# Mutations at a nanobody interface with TusA

The target is the sulfurtransferase TusA from Moraxellaceae.

Target sequence: MSQNTEQADKQTYEQTPNHTLDTKGLICPEPVMLLHKTIRKAAGGECIEVLATDPATTRDIPNFCRHLGHTLSLEQTLEDGSYRYLIIKKN

Starting nanobody, numbered sequentially along the chain: QVKLEESGGGLVQAGRSLRLSCAASEHLEKMAFFGWFRQAPGKERESVAVIMVEGDFTSYADSVKGRFTISRDNAKKTLYLQMNSLKPEDTAVYYCAALKEDGYDELSWGQGTQVTVSS

In silico complex, binder last:
């Protein structure tokens, strides 16, 4: 969040997800496999939100994005200890 | 639909190695990804290893990481799973699966090959 500004803080805002993929409870490599299936359905430039609980996703998801050329625009650990990622599909 | 046929399974003692093969009816470059899955008696099928064709990205289940290696030979249209340091817990039917680049959610599956690891 950062807002305002009248100037509206749009440059720091995360993109609103076009797709949400819930992989909580799943373990590697399943989350990244499902991410690949989901991202193939998305259009270039769309945002995919991934929810996960497996700590291995903190390695696998950034690596997936790097190898396949997508942008990892957000990686956060939520208060309950789960992980949230925003991924922008390459054009 | 790509046809997939696994081979290389068998009975081995714990600590030994085994290599599974998966022959594909089409060029591997036409797939979005390949995976090895396994199903032990009384359990649900679980993913073991995946390779994304674009980018050559691989990922493994934690239970096999460091012991199993997924690989492919495009010229032979064959996917491999090298399984080292086998444990009785690895006993399962192993399946090869693939998703065609132009397919959406429909995986193609092989018929499976049995791996039995005795102590």
């Amino acid at each position: 969040m950062s807002q305002n500004t009248e100037q509206a803080d749009k440059q720091t805002y995360e993109q609103t997800p076009n797709h949400t993929l819930d992989t909580k409870g799943l373990i590697c490599p399943e989350p990244v496999m499902l991410l690949h299936k989901t991202i193939r359905k998305a259009a270039g430039g769309e945002c995919i939100e991934v929810l996960a609980t497996d700590p291995a996703t903190t390695r696998d998801i950034p690596n997936f994005c790097r190898h396949l050329g997508h942008t990892l625009s957000l990686e956060q650990t939520l208060e309950d200890g789960s992980y949230r990622y925003l991924i922008i599909k390459k054009n | 639909q790509v046809k997939l046929e696994e081979s290389g399974g068998g009975l081995v003692q714990a600590g030994r190695s085994l290599r599974l093969s998966c022959a594909a009816s089409e060029h591997l470059e036409k797939m979005a990804f390949f995976g090895w899955f396994r199903q032990a008696p009384g359990k649900e099928r679980e993913s073991v290893a995946v390779i994304m064709v674009e980018g050559d990205f691989t990922s493994y289940a934690d239970s096999v990481k460091g012991r199993f290696t997924i690989s492919r030979d495009n010229a032979k249209k064959t996917l491999y799973l090298q399984m080292n340091s086998l444990k009785p817990e690895d006993t399962a039917v192993y399946y090869c699966a693939a998703l065609k680049e132009d397919g959406y959610d429909e995986l193609s599956w092989g018929q499976g090959t049995q791996v039995t690891v005795s102590s």

All structures and binding effects described here are computed predictions, not measurements.

## 1. K100->S

The CDR3 mutation K100->S is predicted to be advantageous. Lysine and serine make the same backbone hydrogen bond to target R40, so the gain may come from removing a positive charge near that arginine. This variant becomes the working design.

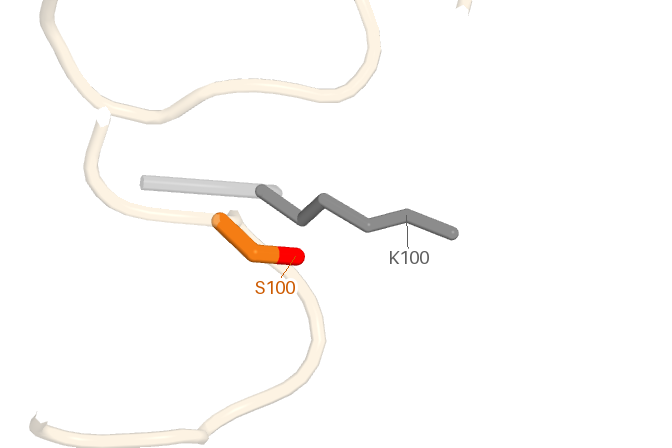
K100->S, with no target residue near enough to draw; close-ups show old side chains in gray, new ones in orange and target residues in blue. Each close-up shows one of several predicted models, with close polar atoms joined by dashes; the text goes by what most predictions agree on, which may be fewer bonds.

## 2. A32->Y

In CDR1, A32->Y is predicted to be severely damaging. The alanine rests against target R40, whereas the tyrosine variant has no reliable binding pose. The ring probably needs more room than this site offers, and A32 stays.

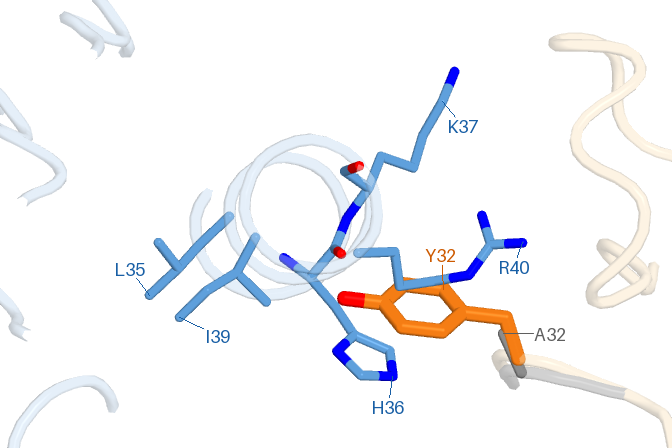
A32->Y overlaid on the earlier pose, near target H36, K37 and R40.

## 3. F57->P + G103->N

Together, F57->P + G103->N are predicted to be highly damaging. F57 in CDR2 lies against target V32, N63, F64 and H67, while G103 in CDR3 only grazes R40. The variant cannot be placed with confidence and is dropped. Losing the aromatic ring is a plausible cause, but the mutations are not separated.

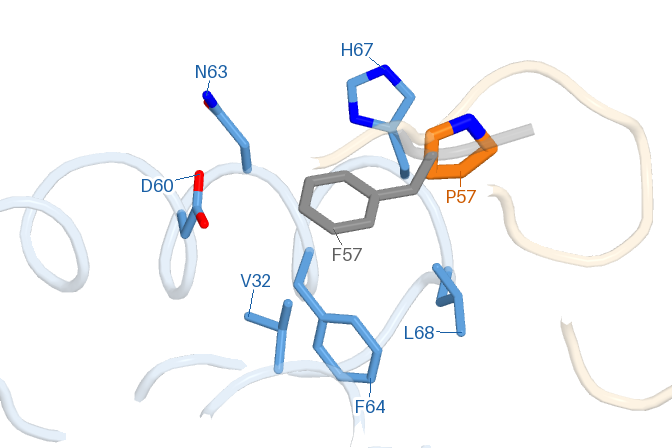
F57->P overlaid on the earlier pose, near target V32, N63, F64 and H67.

## 4. D105->S

A strongly damaging effect is predicted for D105->S in CDR3. The aspartate forms a salt bridge with target K41 and a backbone hydrogen bond to K37. With serine no dependable pose emerges, suggesting that this basic patch favors a negative charge. D105 is retained.

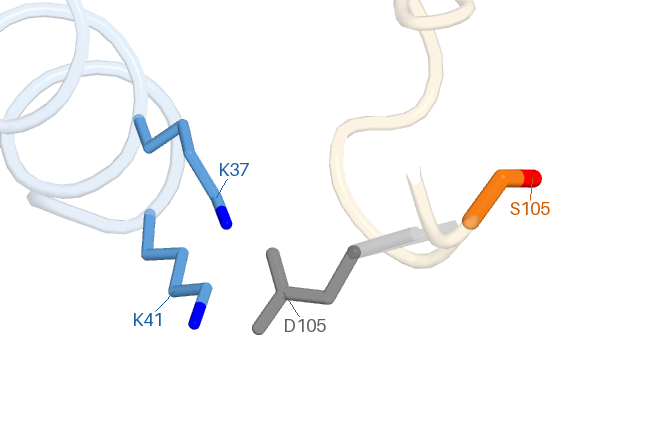
D105->S overlaid on the earlier pose, near target K37 and K41.

## 5. S59->E

S59->E in CDR2 is predicted to be very damaging. The serine touches target P29 and hydrogen-bonds to D60, but the glutamate variant has no credible pose. A longer side chain may not fit here, and its charge could also repel D60. Serine stays.

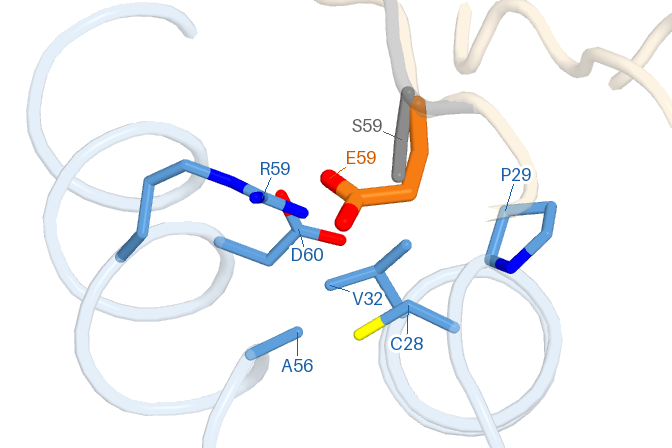
S59->E overlaid on the earlier pose, near target P29, R59 and D60.

## 6. G55->H + G103->D

The pair G55->H + G103->D is predicted to be severely damaging. G55 in CDR2 barely reaches target H67, and G103 is equally marginal at R40. These slight contacts do not explain why the pose becomes uncertain, although either loop may rely on the backbone freedom of glycine. Both glycines are kept.

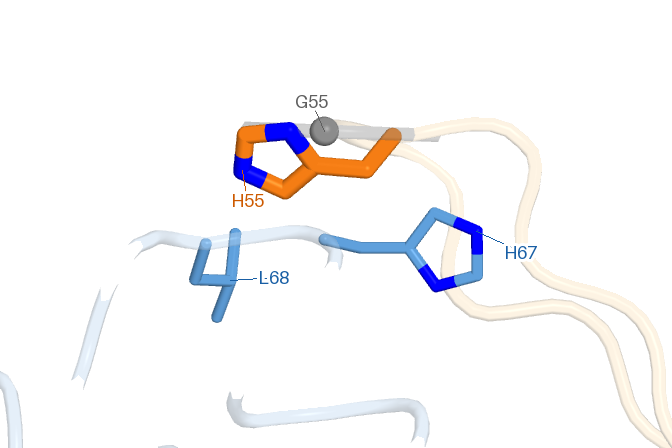
G55->H beside target H67 and L68.

## 7. D105->Y

For D105->Y, the prediction is strongly damaging. Tyrosine cannot reproduce the salt bridge to target K41, and the model finds no convincing complex. Since both a small and a large neutral residue fare poorly, charge seems more important than size. The working design is unchanged.

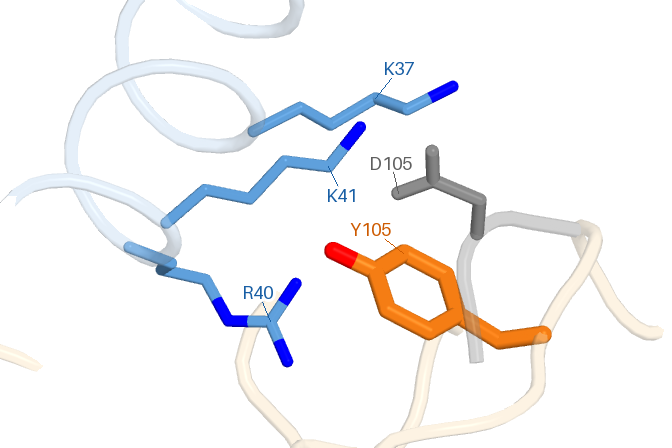
D105->Y overlaid on the earlier pose, near target K37, R40 and K41.

## 8. M52->Q + F57->L

Combining M52->Q + F57->L in CDR2 is predicted to be highly damaging. M52 contacts target V32, H36 and F64, sharing a largely nonpolar patch with F57. The variant has no reliable pose and is set aside. A polar amide at 52, a smaller side chain at 57, or both may weaken this packing.

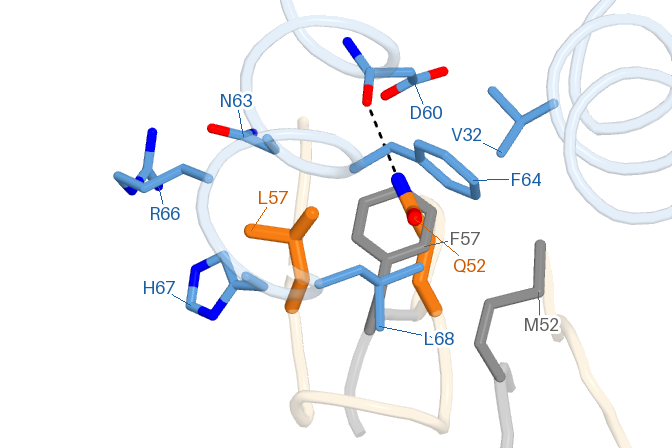
M52->Q + F57->L near target V32, N63, F64 and H67.

## 9. F33->L + F57->L

F33->L + F57->L is predicted to be very damaging. F33 in CDR1 sits against target M33 and K37, and with both rings replaced the binder's placement is unresolved. Every variant lacking F57 has fared badly, which points to that ring, though each carries a second mutation. Neither leucine is adopted.

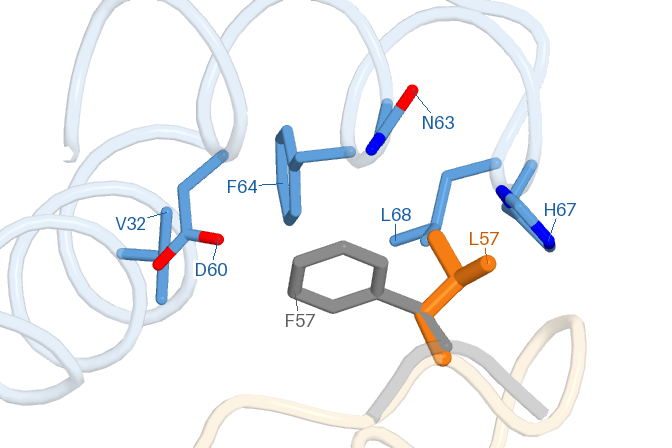
F57->L overlaid on the earlier pose, near target V32, F64 and H67.

## 10. F33->I + L99->M

The combination F33->I + L99->M is predicted to be advantageous. Isoleucine keeps the contact with target M33 and exchanges K37 for H36. In CDR3, methionine lies against target K37 as leucine did, and binder F57 additionally reaches target L68. The hydrophobic surfaces may fit more closely, but neither mutation can be credited alone. Both enter the working design.

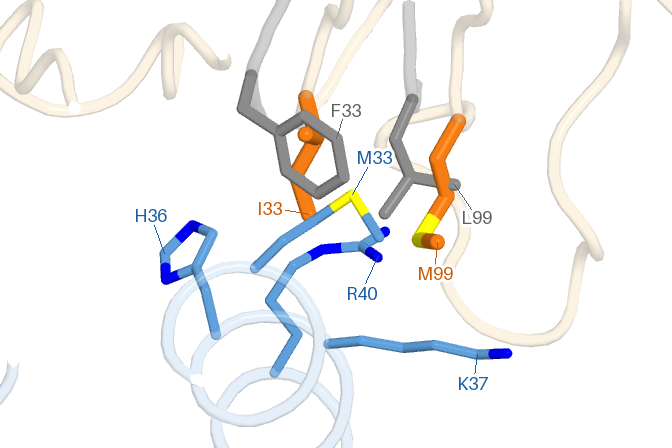
F33->I + L99->M near target M33, H36, K37 and R40.

## 11. D105->Q

D105->Q is predicted to be severely damaging. In the current working design the aspartate only brushes target K37, as does glutamine, so direct contacts do not explain the result. Elsewhere binder Y104 gains contact with K37, but V50 loses target M33, F57 loses L68, and G55 loses a backbone hydrogen bond to H67. The negative charge may help orient the binder even without a steady salt bridge. D105 stays.

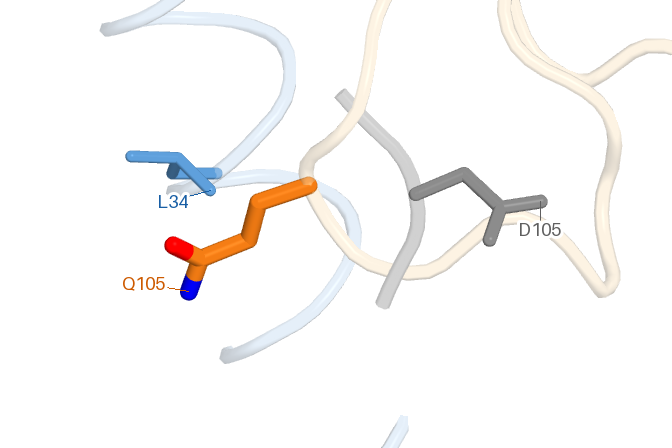
D105->Q near target L34, with the earlier binder overlaid on the variant's pose.

## 12. M99->F

The prediction for M99->F is damaging. Both side chains lie against target K37, so the contacts show no clear cause. A rigid ring may adapt to the lysine less well than a flexible chain does. M99 is retained.

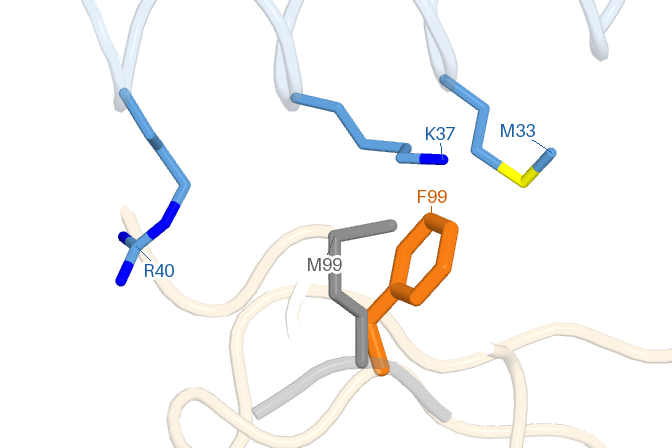
M99->F near target M33, K37 and R40.

## 13. E54->D

In CDR2, E54->D is predicted to be strongly damaging. Glutamate packs against target L68 and forms a salt bridge with K90, whereas aspartate loses the bridge and only skims H36 and L68. The charge is unchanged, so reach appears to matter. E54 stays.

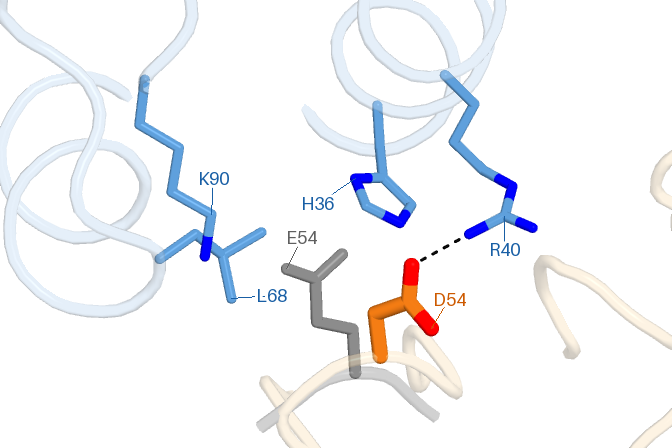
E54->D near target H36, L68 and K90.

## 14. G55->H + S59->K

Introducing G55->H + S59->K is predicted to be highly damaging. The working design has hydrogen bonds from the G55 backbone to target H67 and from S59 to target D60, while the variant has no trustworthy pose. Lysine could complement D60 but may be too long, as suspected for glutamate. The histidine could equally be responsible, and neither mutation is kept.

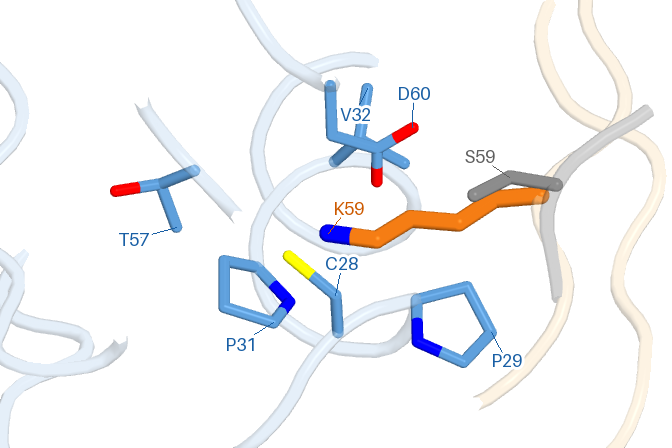
S59->K overlaid on the earlier pose, near target P29, V32 and D60.

## 15. E54->L

E54->L is predicted to be very damaging. Leucine holds no steady target contact, giving up both L68 and the K90 salt bridge. The binder shifts: F37 and M52 gain target P29, while A32 loses R40, I33 loses H36 and F37 loses M33. Together with the aspartate result, this suggests that position 54 needs both charge and length. The working design keeps E54.

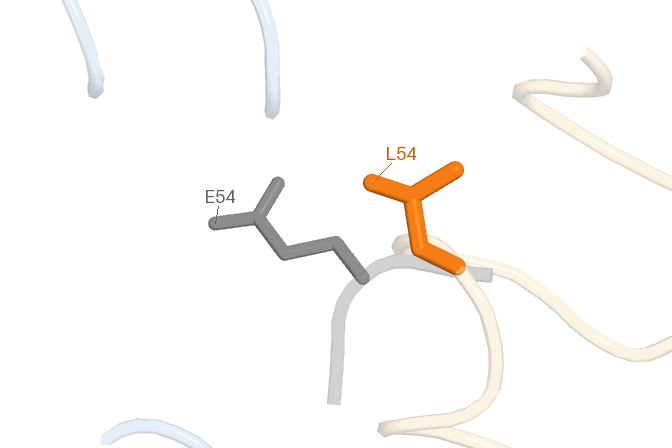
E54->L, with the earlier binder overlaid on the variant's pose and no target residue near enough to draw.

## 16. M52->I

An advantageous effect is predicted for M52->I. Isoleucine retains target H36 and F64 but no longer reaches V32, and the backbone hydrogen bond from binder G55 to target H67 disappears. These losses do not account for the gain, though a more rigid, branched side chain may suit the nonpolar patch. This variant becomes the working design.

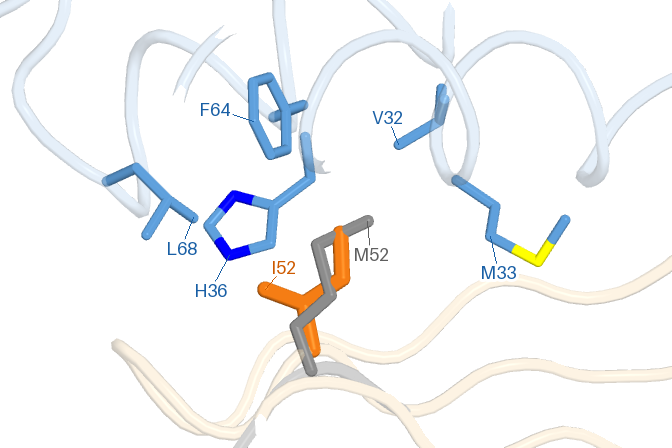
M52->I near target V32, H36 and F64.

## 17. E54->F + S100->D

Jointly, E54->F + S100->D are predicted to be severely damaging. Phenylalanine contacts target H67 and L68 in place of H36, L68 and the K90 salt bridge. Aspartate loses the backbone hydrogen bond to target R40 and barely meets H36. In the shifted pose, binder I33, F57 and M99 gain target V32, R59 and M33, respectively, but A32 loses R40, I33 loses H36 and F37 loses M33. The result fits the other substitutions at 54, although S100->D may contribute. Neither is adopted.

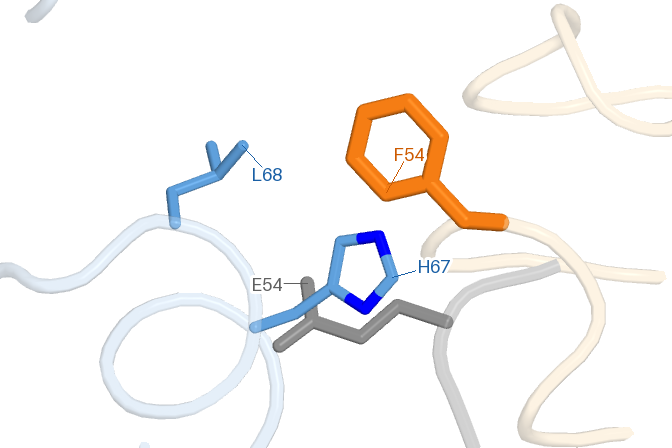
E54->F near target H67 and L68, with the earlier binder overlaid on the variant's pose.

## Final design

The best design is variant 16, carrying F33->I + M52->I + L99->M + K100->S. It is predicted to bind far better than the starting nanobody, with a confidently modelled interface.

Final sequence: QVKLEESGGGLVQAGRSLRLSCAASEHLEKMAIFGWFRQAPGKERESVAVIIVEGDFTSYADSVKGRFTISRDNAKKTLYLQMNSLKPEDTAVYYCAAMSEDGYDELSWGQGTQVTVSS

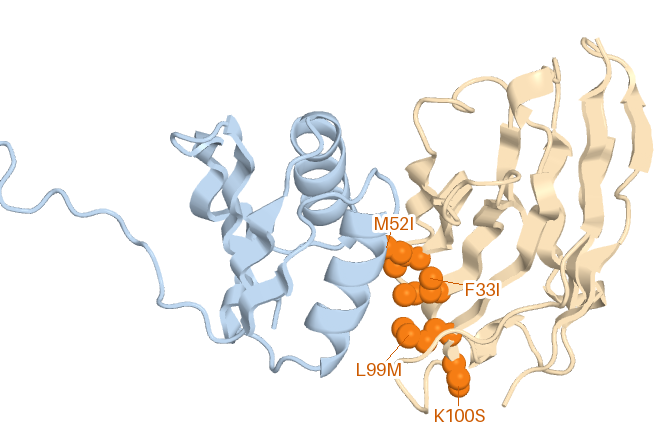
The final complex, with the target in pale blue, the binder in pale orange and side chains that differ from the start as orange spheres.

## What the predictions favor against TusA

The predictions favor hydrophobic side chains over the target's helical surface. Binder I33 covers target M33 and H36, I52 covers H36 and F64, and F57 spans V32, N63, F64, H67 and L68. Binder F37, V50 and L107 also meet target M33, though these positions are not varied. At 99, methionine is preferred to phenylalanine beside target K37.

Acidic residues suit the surrounding basic groups: binder E54 pairs with target K90, D105 with R40 and K41, and E101 with R40. Small residues are favored at binder 32 and 100, beside target R40, and at 59, where serine hydrogen-bonds to D60.

The changes to avoid are shortening or neutralizing E54, neutralizing D105, and enlarging A32 or S59. Replacing F57, G55 or G103 also looks unfavorable, although that evidence comes only from paired mutations.